Mutating a nanobody against a Methanosarcina PIN domain protein

The target is a PIN domain-containing protein from Methanosarcina.

Target sequence: MIIFDASSIIYLLREAYFPRAFEISKKQGYDLAITEHVYKELETNPETFNLLNSCKDFIVIHNVDKKCISRISKRYPWLHEGEISVLCACIDKEQSGENYKCIINEIAGQLSSGFGIKANGTIDLLLGGKE

Starting nanobody, numbered sequentially: QVQLQESGGGLVQAGGSLRLSCAASGSISNIFSTGWYRQAPGKEREFVAAIASNGETGYADSVKGRFTISRDNAKNTVYLQMNSLKPEDTAVYYCAVRLYSDPTRDYWGQGTQVTVSS

Modelled complex:
């Protein structure tokens, strides 16, 4: 599973990169996902909601533990709930040993190693198919 | 929308001090948080300090006790007071703002150079 925050998934959708991202990810055996919290954030803006709805059958909505989100939100009050939920989803995947990638903005992404998240990716690496 | 104006960078000797400013204008009531980040040549940009709208602050371990982030609400300006500067603090320092209404984007300043000579 490749798990995106709000900024990353909207970048793919606005820039028309989503079809290529989907094809590459399916060849690698990954589903594309956002969290339910990211979905709710995107739902509040008609433009982002329309973009998301155009591709909703190709994106999994992942449920995330409220306790993890609450704990991290207290420690990092300068982070948005959506990106915290993506960190929580990636923590769960790392701990379970499931194959995953975490594609998250630069600000929240700096916390990944401190949470033991090892499968960080970028949109450029996904689209380029390198390494 | 929010516009950012950074200032206060420069050349300073090791052990010296600088104060960086990030002045915000536009939809400033929509600001969720403000942070400082830095990028040295050939390195990734890294977190330095942040202040949330509720006044809570956070710092990178490498700057704790030396740097202080603060906000002047009357001037809509966030400050980074940098004391006991070291050559390894040499970098371009960026201000970044995050908004309540748009979690899909962060707003970055153009950066200000800080150079600490030994």
């Amino acid at each position: 599973m490749i798990i995106f925050d709000a900024s990353s998934i909207i970048y793919l959708l606005r820039e028309a990169y989503f079809p290529r991202a989907f094809e590459i990810s399916k060849k690698q055996g990954y589903d594309l996902a956002i969290t339910e919290h990211v979905y709710k954030e995107l739902e509040t803006n008609p433009e982002t909601f329309n973009l998301l709805n155009s591709c909703k059958d190709f994106i999994v909505i992942h449920n995330v533990d409220k306790k993890c989100i609450s704990r991290i939100s207290k420690r990092y009050p300068w982070l948005h709930e959506g990106e915290i939920s993506v960190l929580c989803a990636c923590i769960d995947k790392e701990q379970s040993g499931e194959n995953y990638k975490c594609i998250i903005n630069e600000i929240a992404g700096q916390l990944s190693s401190g949470f033991g998240i090892k499968a960080n990716g970028t949109i450029d690496l996904l689209l380029g198919g390198k390494e | 929308q929010v516009q950012l104006q950074e200032s206060g960078g420069g050349l300073v000797q090791a052990g010296g001090s600088l104060r960086l400013s990030c002045a915000a204008s536009g939809s400033i009531s929509n600001i969720f948080s403000t942070g400082w980040y830095r990028q040295a040549p050939g390195k990734e940009r890294e977190f330095v300090a942040a202040i949330a709208s509720n006044g809570e602050t956070g710092y990178a371990d490498s700057v704790k006790g030396r740097f202080t982030i603060s906000r002047d609400n009357a001037k809509n300006t966030v400050y980074l007071q940098m004391n006991s500067l070291k050559p390894e603090d040499t970098a371009v320092y960026y201000c970044a703002v995050r908004l309540y209404s748009d979690p899909t984007r962060d707003y970055w300043g153009q950066g200000t150079q800080v150079t600490v000579s030994s």

Every structure here, and every verdict on whether a mutation helps or harms binding, is computed rather than measured.

The binder's Pro103, in the CDR3 loop, rests against the target's Glu41 and His80. What does Pro103 to Ala do?

Prediction: The mutation is favored by the calculation and is kept. Alanine holds both contacts, while the binder's Arg105 nears the like-charged target Arg14, so the contacts do not explain the gain.

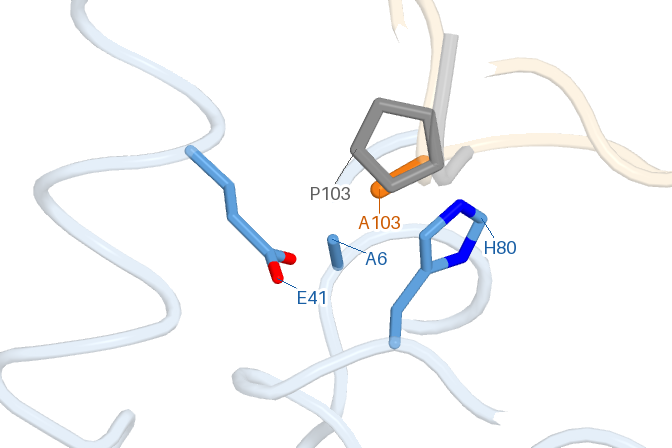
Pro103 to Ala, with the old side chain gray, the new one orange, and target Ala6, Glu41 and His80 blue. Only one of the repeated predictions is pictured each time, with dashes for its possible hydrogen bonds; the description keeps to bonds found in a majority of the models.

Next door, Asp102 only grazes target His80. How does Asp102 to Glu fare?

Prediction: It comes out ahead and becomes the running best. Glu102 packs against target Glu41 and His80, displacing Ala103 there, and makes hydrogen bonds involving backbone atoms with target Ser7, Glu41 and Gly82. The extra reach may outweigh repulsion from Glu41.

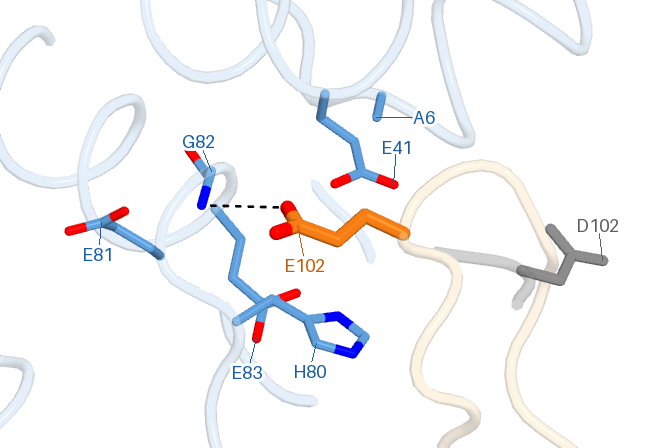
Asp102 to Glu on the new pose, near target Glu41, His80 and Gly82.

In CDR1, Ser33 touches target Trp78 and hydrogen-bonds to its backbone. What follows from Ser33 to Leu?

Prediction: The design is strongly disfavored, and no reliable complex emerges. Leucine is probably too bulky so close to Trp78.

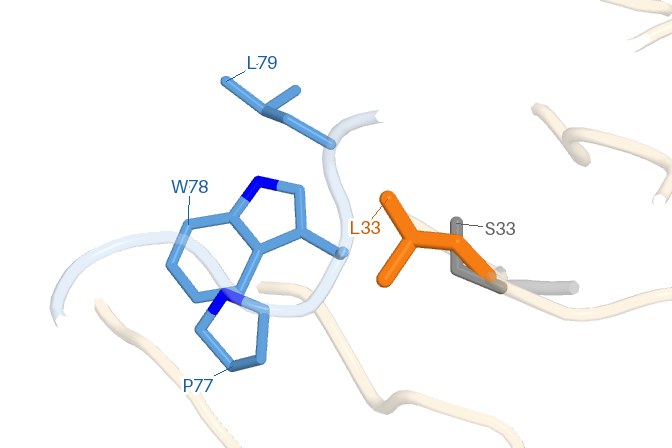
Ser33 to Leu on the earlier pose, near target Trp78.

Glu56, in CDR2, lies against target Pro77. What about Glu56 to Trp?

Prediction: This is a far poorer predicted binder, with no trustworthy placement on the target. The large ring may not fit beside Pro77.

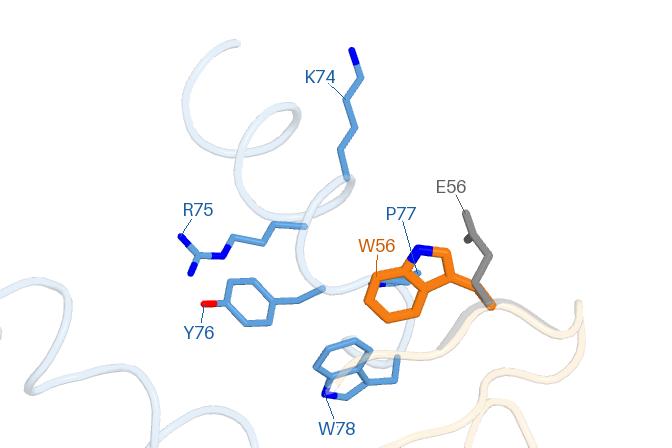
Glu56 to Trp on the earlier pose, near target Pro77.

The binder's Glu102 hydrogen-bonds with target Ser7, Glu41 and Gly82. Where does Glu102 to Pro land?

Prediction: The mutation is predicted to be neutral, and glutamate stays. Proline gives up those bonds but packs against target Glu41 and Asn45, while binder Tyr100 settles onto target Glu41 and His80, perhaps compensating.

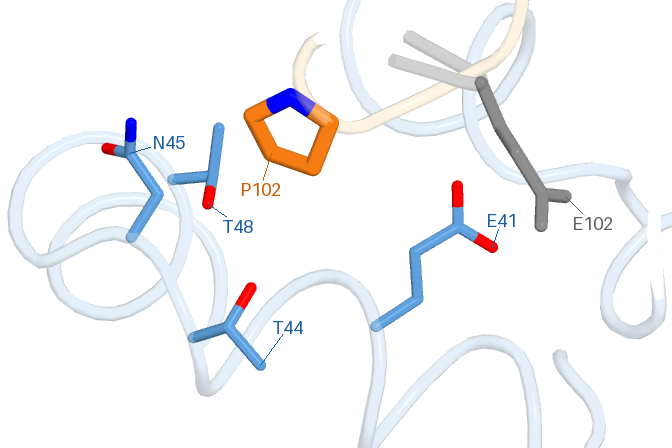
Glu102 to Pro on the new pose, near target Glu41 and Asn45.

Phe32, in CDR1, leans on target Trp78, Leu79 and His80. What happens with Phe32 to Arg?

Prediction: It falls far behind the running best, without a dependable pose. A charged group likely suits this largely nonpolar patch poorly.

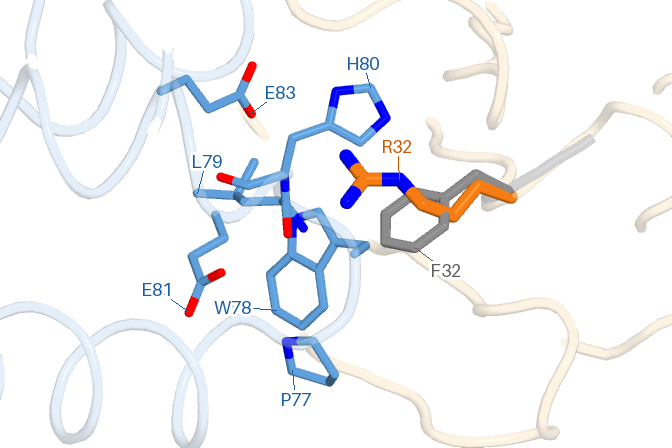
Phe32 to Arg on the earlier pose, near target Trp78, Leu79 and His80.

Gly58, in CDR2, brushes target Trp78, while Glu102 sits against target Glu41 and His80. What if Gly58 to Ala accompanies Glu102 to Leu?

Prediction: The calculation heavily disfavors the pair and finds no convincing complex. Leucine cannot make side-chain hydrogen bonds, but either mutation could be responsible.

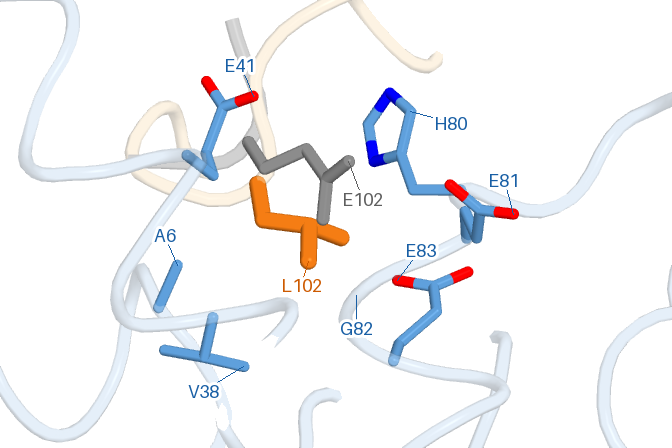
Glu102 to Leu on the earlier pose, near target Glu41 and His80.

Now take Phe32 to Ala with Glu102 to Ser, changing two binder residues that touch target His80. What is the result?

Prediction: This design also trails badly, its placement uncertain. Losing the ring's packing is a plausible cause, though the two effects cannot be separated.

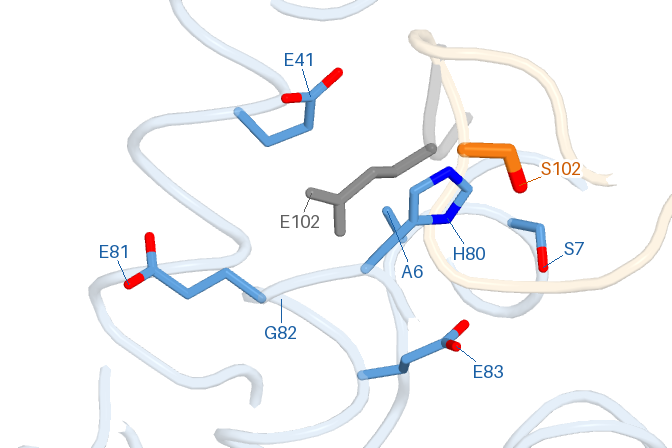
Glu102 to Ser on the earlier pose, near target Ser7, Glu41 and His80.

Arg98, in CDR3, forms a salt bridge with target Glu83, bonds to the target's Trp78 backbone and touches its Ile107. How does Arg98 to Glu do alongside Phe32 to Leu, at the neighboring Trp78 contact?

Prediction: Together they are predicted to be severely deleterious, leaving no credible pose. Glutamate facing Glu83 would probably turn attraction into repulsion, although the leucine may contribute.

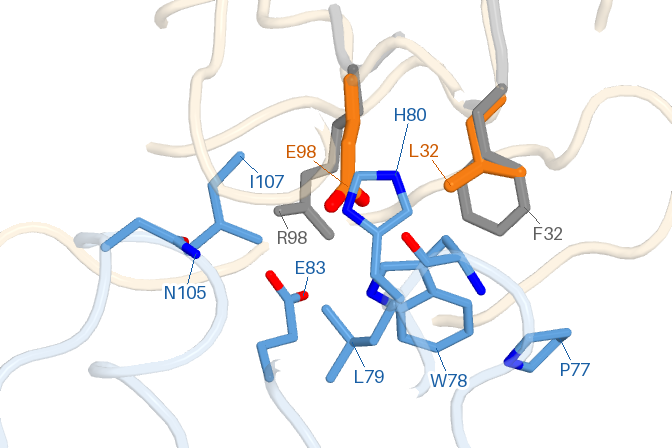
Arg98 to Glu and Phe32 to Leu on the earlier pose, near target Trp78 and Glu83.

And what of Phe32 to Leu alone, where the ring meets target Trp78, Leu79 and His80?

Prediction: It comes out behind, though by less than the pair. Leucine keeps Trp78 and His80 but misses Leu79, and binder Glu102 loses its bonds to target Ser7 and Gly82. A flat ring seems to fill this site better.

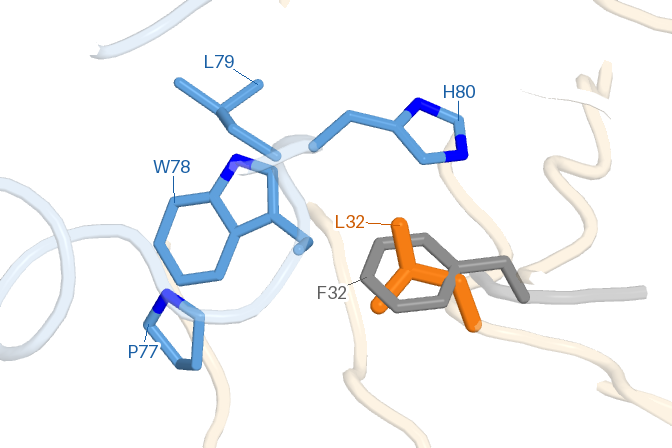
Phe32 to Leu beside target Trp78, Leu79 and His80.

The binder's Ala103 now only skims the target around Ala6, Ser7 and Ile10. What does Ala103 to Gly bring?

Prediction: The designs are about level, so alanine remains. Binder Tyr100 gains a hydrogen bond to target Glu41 as binder Phe32 slips off target Trp78 and Leu79, shifts that may cancel.

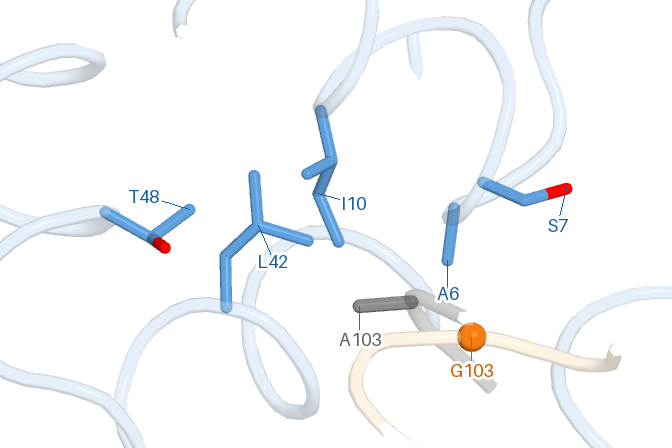
Ala103 to Gly beside target Ala6, Ser7 and Ile10.

Leu99, in CDR3, hydrogen-bonds through its backbone to target His80. How does Leu99 to Ile compare?

Prediction: It is a better predicted binder and is carried forward. Ile99 has no stable target contact, but binder Tyr100 now engages target Glu41 and His80, and binder Arg98 bonds to target Asn105. The branched residue may reshape the loop usefully, even though the binder's Phe32 and Glu102 lose some contacts.

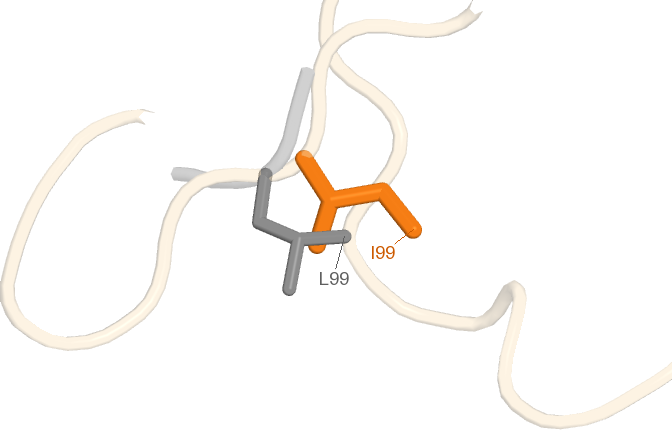
Leu99 to Ile, with no target residue near enough to draw.

The binder's Tyr100 packs against target Glu41 and His80 and hydrogen-bonds to the former. What comes of Tyr100 to Phe?

Prediction: The calculation sees little difference, and tyrosine is retained. Phenylalanine keeps the packing without the bond, suggesting that the hydroxyl is dispensable.

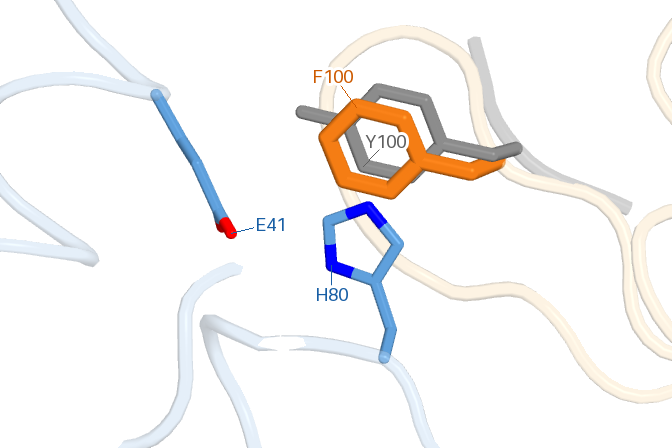
Tyr100 to Phe beside target Glu41 and His80.

The binder's Arg98 now reaches target Trp78, Glu83, Asn105 and Ile107. What about Arg98 to Lys?

Prediction: Lysine is disfavored. It preserves the Glu83 salt bridge and Ile107 packing but lacks the hydrogen bonds to Trp78 and Asn105. Arginine's forked end apparently supplies more than charge.

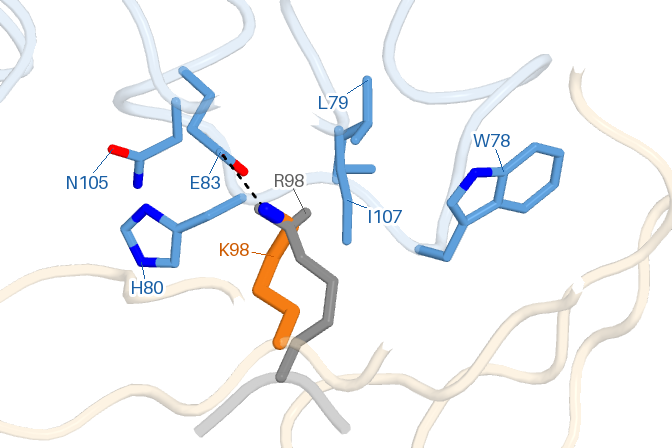
Arg98 to Lys beside target Trp78, Glu83 and Asn105.

The binder's Ser33 bonds to the backbone of target Trp78, a residue that binder Gly58 scarcely reaches. How do Ser33 to Ala and Gly58 to Asp fare together?

Prediction: The pair is predicted to be beneficial and joins the running best. Ala33 loses the bond but stays against Trp78. Asp58 packs against and hydrogen-bonds to Trp78 and forms a salt bridge with target Arg75. Those additions could explain the gain, but neither mutation is tested alone.

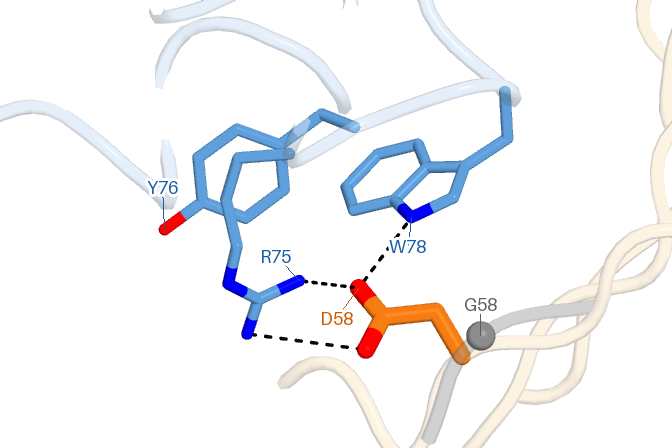
Gly58 to Asp beside target Arg75 and Trp78.

Binder Phe32 now touches target Leu79 and His80, and binder Tyr100 meets target Glu41 and His80. What follows from Phe32 to Gly with Tyr100 to Ile?

Prediction: The design comes out far behind, with no reliable arrangement of the complex. Removing both rings may strip the packing around His80, though each one's share is unknown.

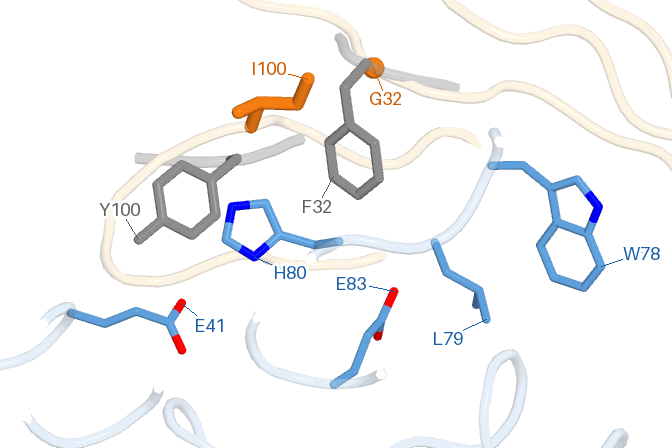
Phe32 to Gly and Tyr100 to Ile on the earlier pose, near target Glu41, Leu79 and His80.

At that same contact with target Glu41 and His80, what does Tyr100 to Gln do?

Prediction: It is roughly neutral, and tyrosine stays. Glutamine still bonds to Glu41 and touches His80, so a ring seems optional here.

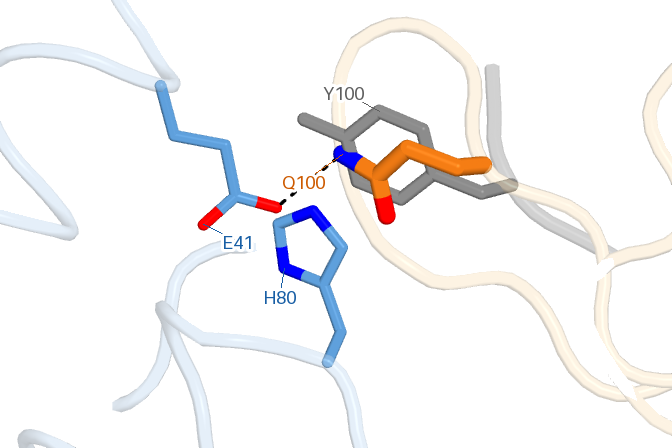
Tyr100 to Gln beside target Glu41 and His80.

The binder's Arg98 still pairs with target Glu83 and bonds to the target's Trp78 backbone. Where does Arg98 to His land?

Prediction: It is a much poorer predicted binder. Histidine touches target Trp78 and Ile107 but makes neither polar link, probably because it is shorter and mostly uncharged.

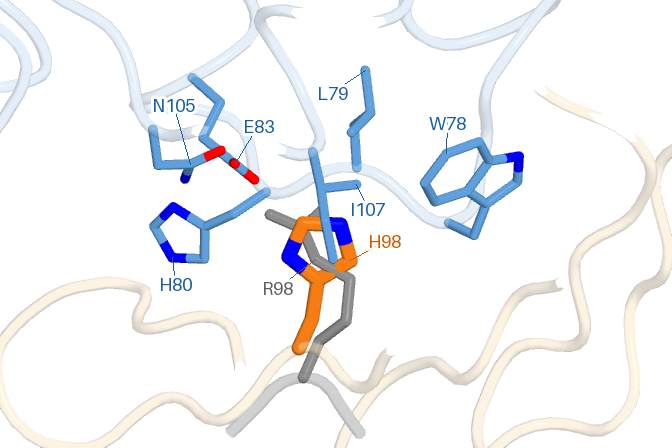
Arg98 to His beside target Trp78, Glu83 and Ile107.

The best design overall carries Ser33 to Ala, Gly58 to Asp, Leu99 to Ile, Asp102 to Glu and Pro103 to Ala. It comes out far ahead of the start in the prediction, with a confidently modelled interface.

Final sequence: QVQLQESGGGLVQAGGSLRLSCAASGSISNIFATGWYRQAPGKEREFVAAIASNGETDYADSVKGRFTISRDNAKNTVYLQMNSLKPEDTAVYYCAVRIYSEATRDYWGQGTQVTVSS

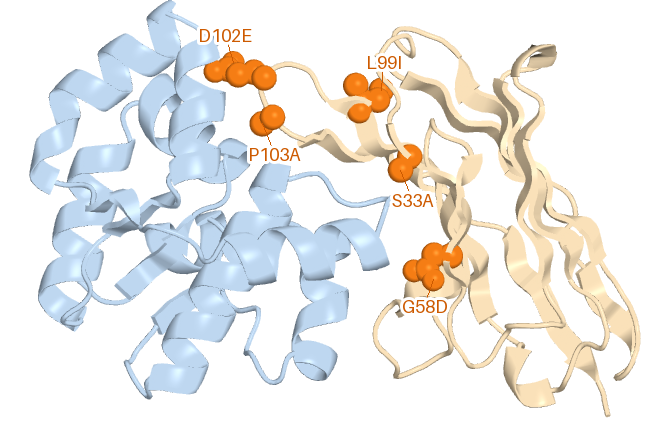
The final complex, with the target pale blue, the binder pale orange and the mutated side chains as orange spheres.

What, then, does this target want? The predictions favor a binder that surrounds the target's stretch from Pro77 to His80, with phenylalanine at binder position 32 and arginine at 98, the latter linking target Glu83 and the Trp78 backbone. They also favor a small residue at 33 combined with aspartate at 58, facing target Arg75. The binder's framework residues Tyr37, Arg45, Phe47 and Trp108, never varied here, cover target Trp78, Glu106, Ile107 and Gln110.

In CDR3, the calculation prefers isoleucine at 99, alanine or glycine at 103, and a residue at 100 that reaches target Glu41 and His80. Glutamate at 102 ends up paired with target Arg14 and bonded to target Asn45 and Thr48, but its partners vary between models and proline does about as well. The predictions argue against bulky replacements at 33 or 56, losing the ring at 32, and replacing Arg98, even with lysine.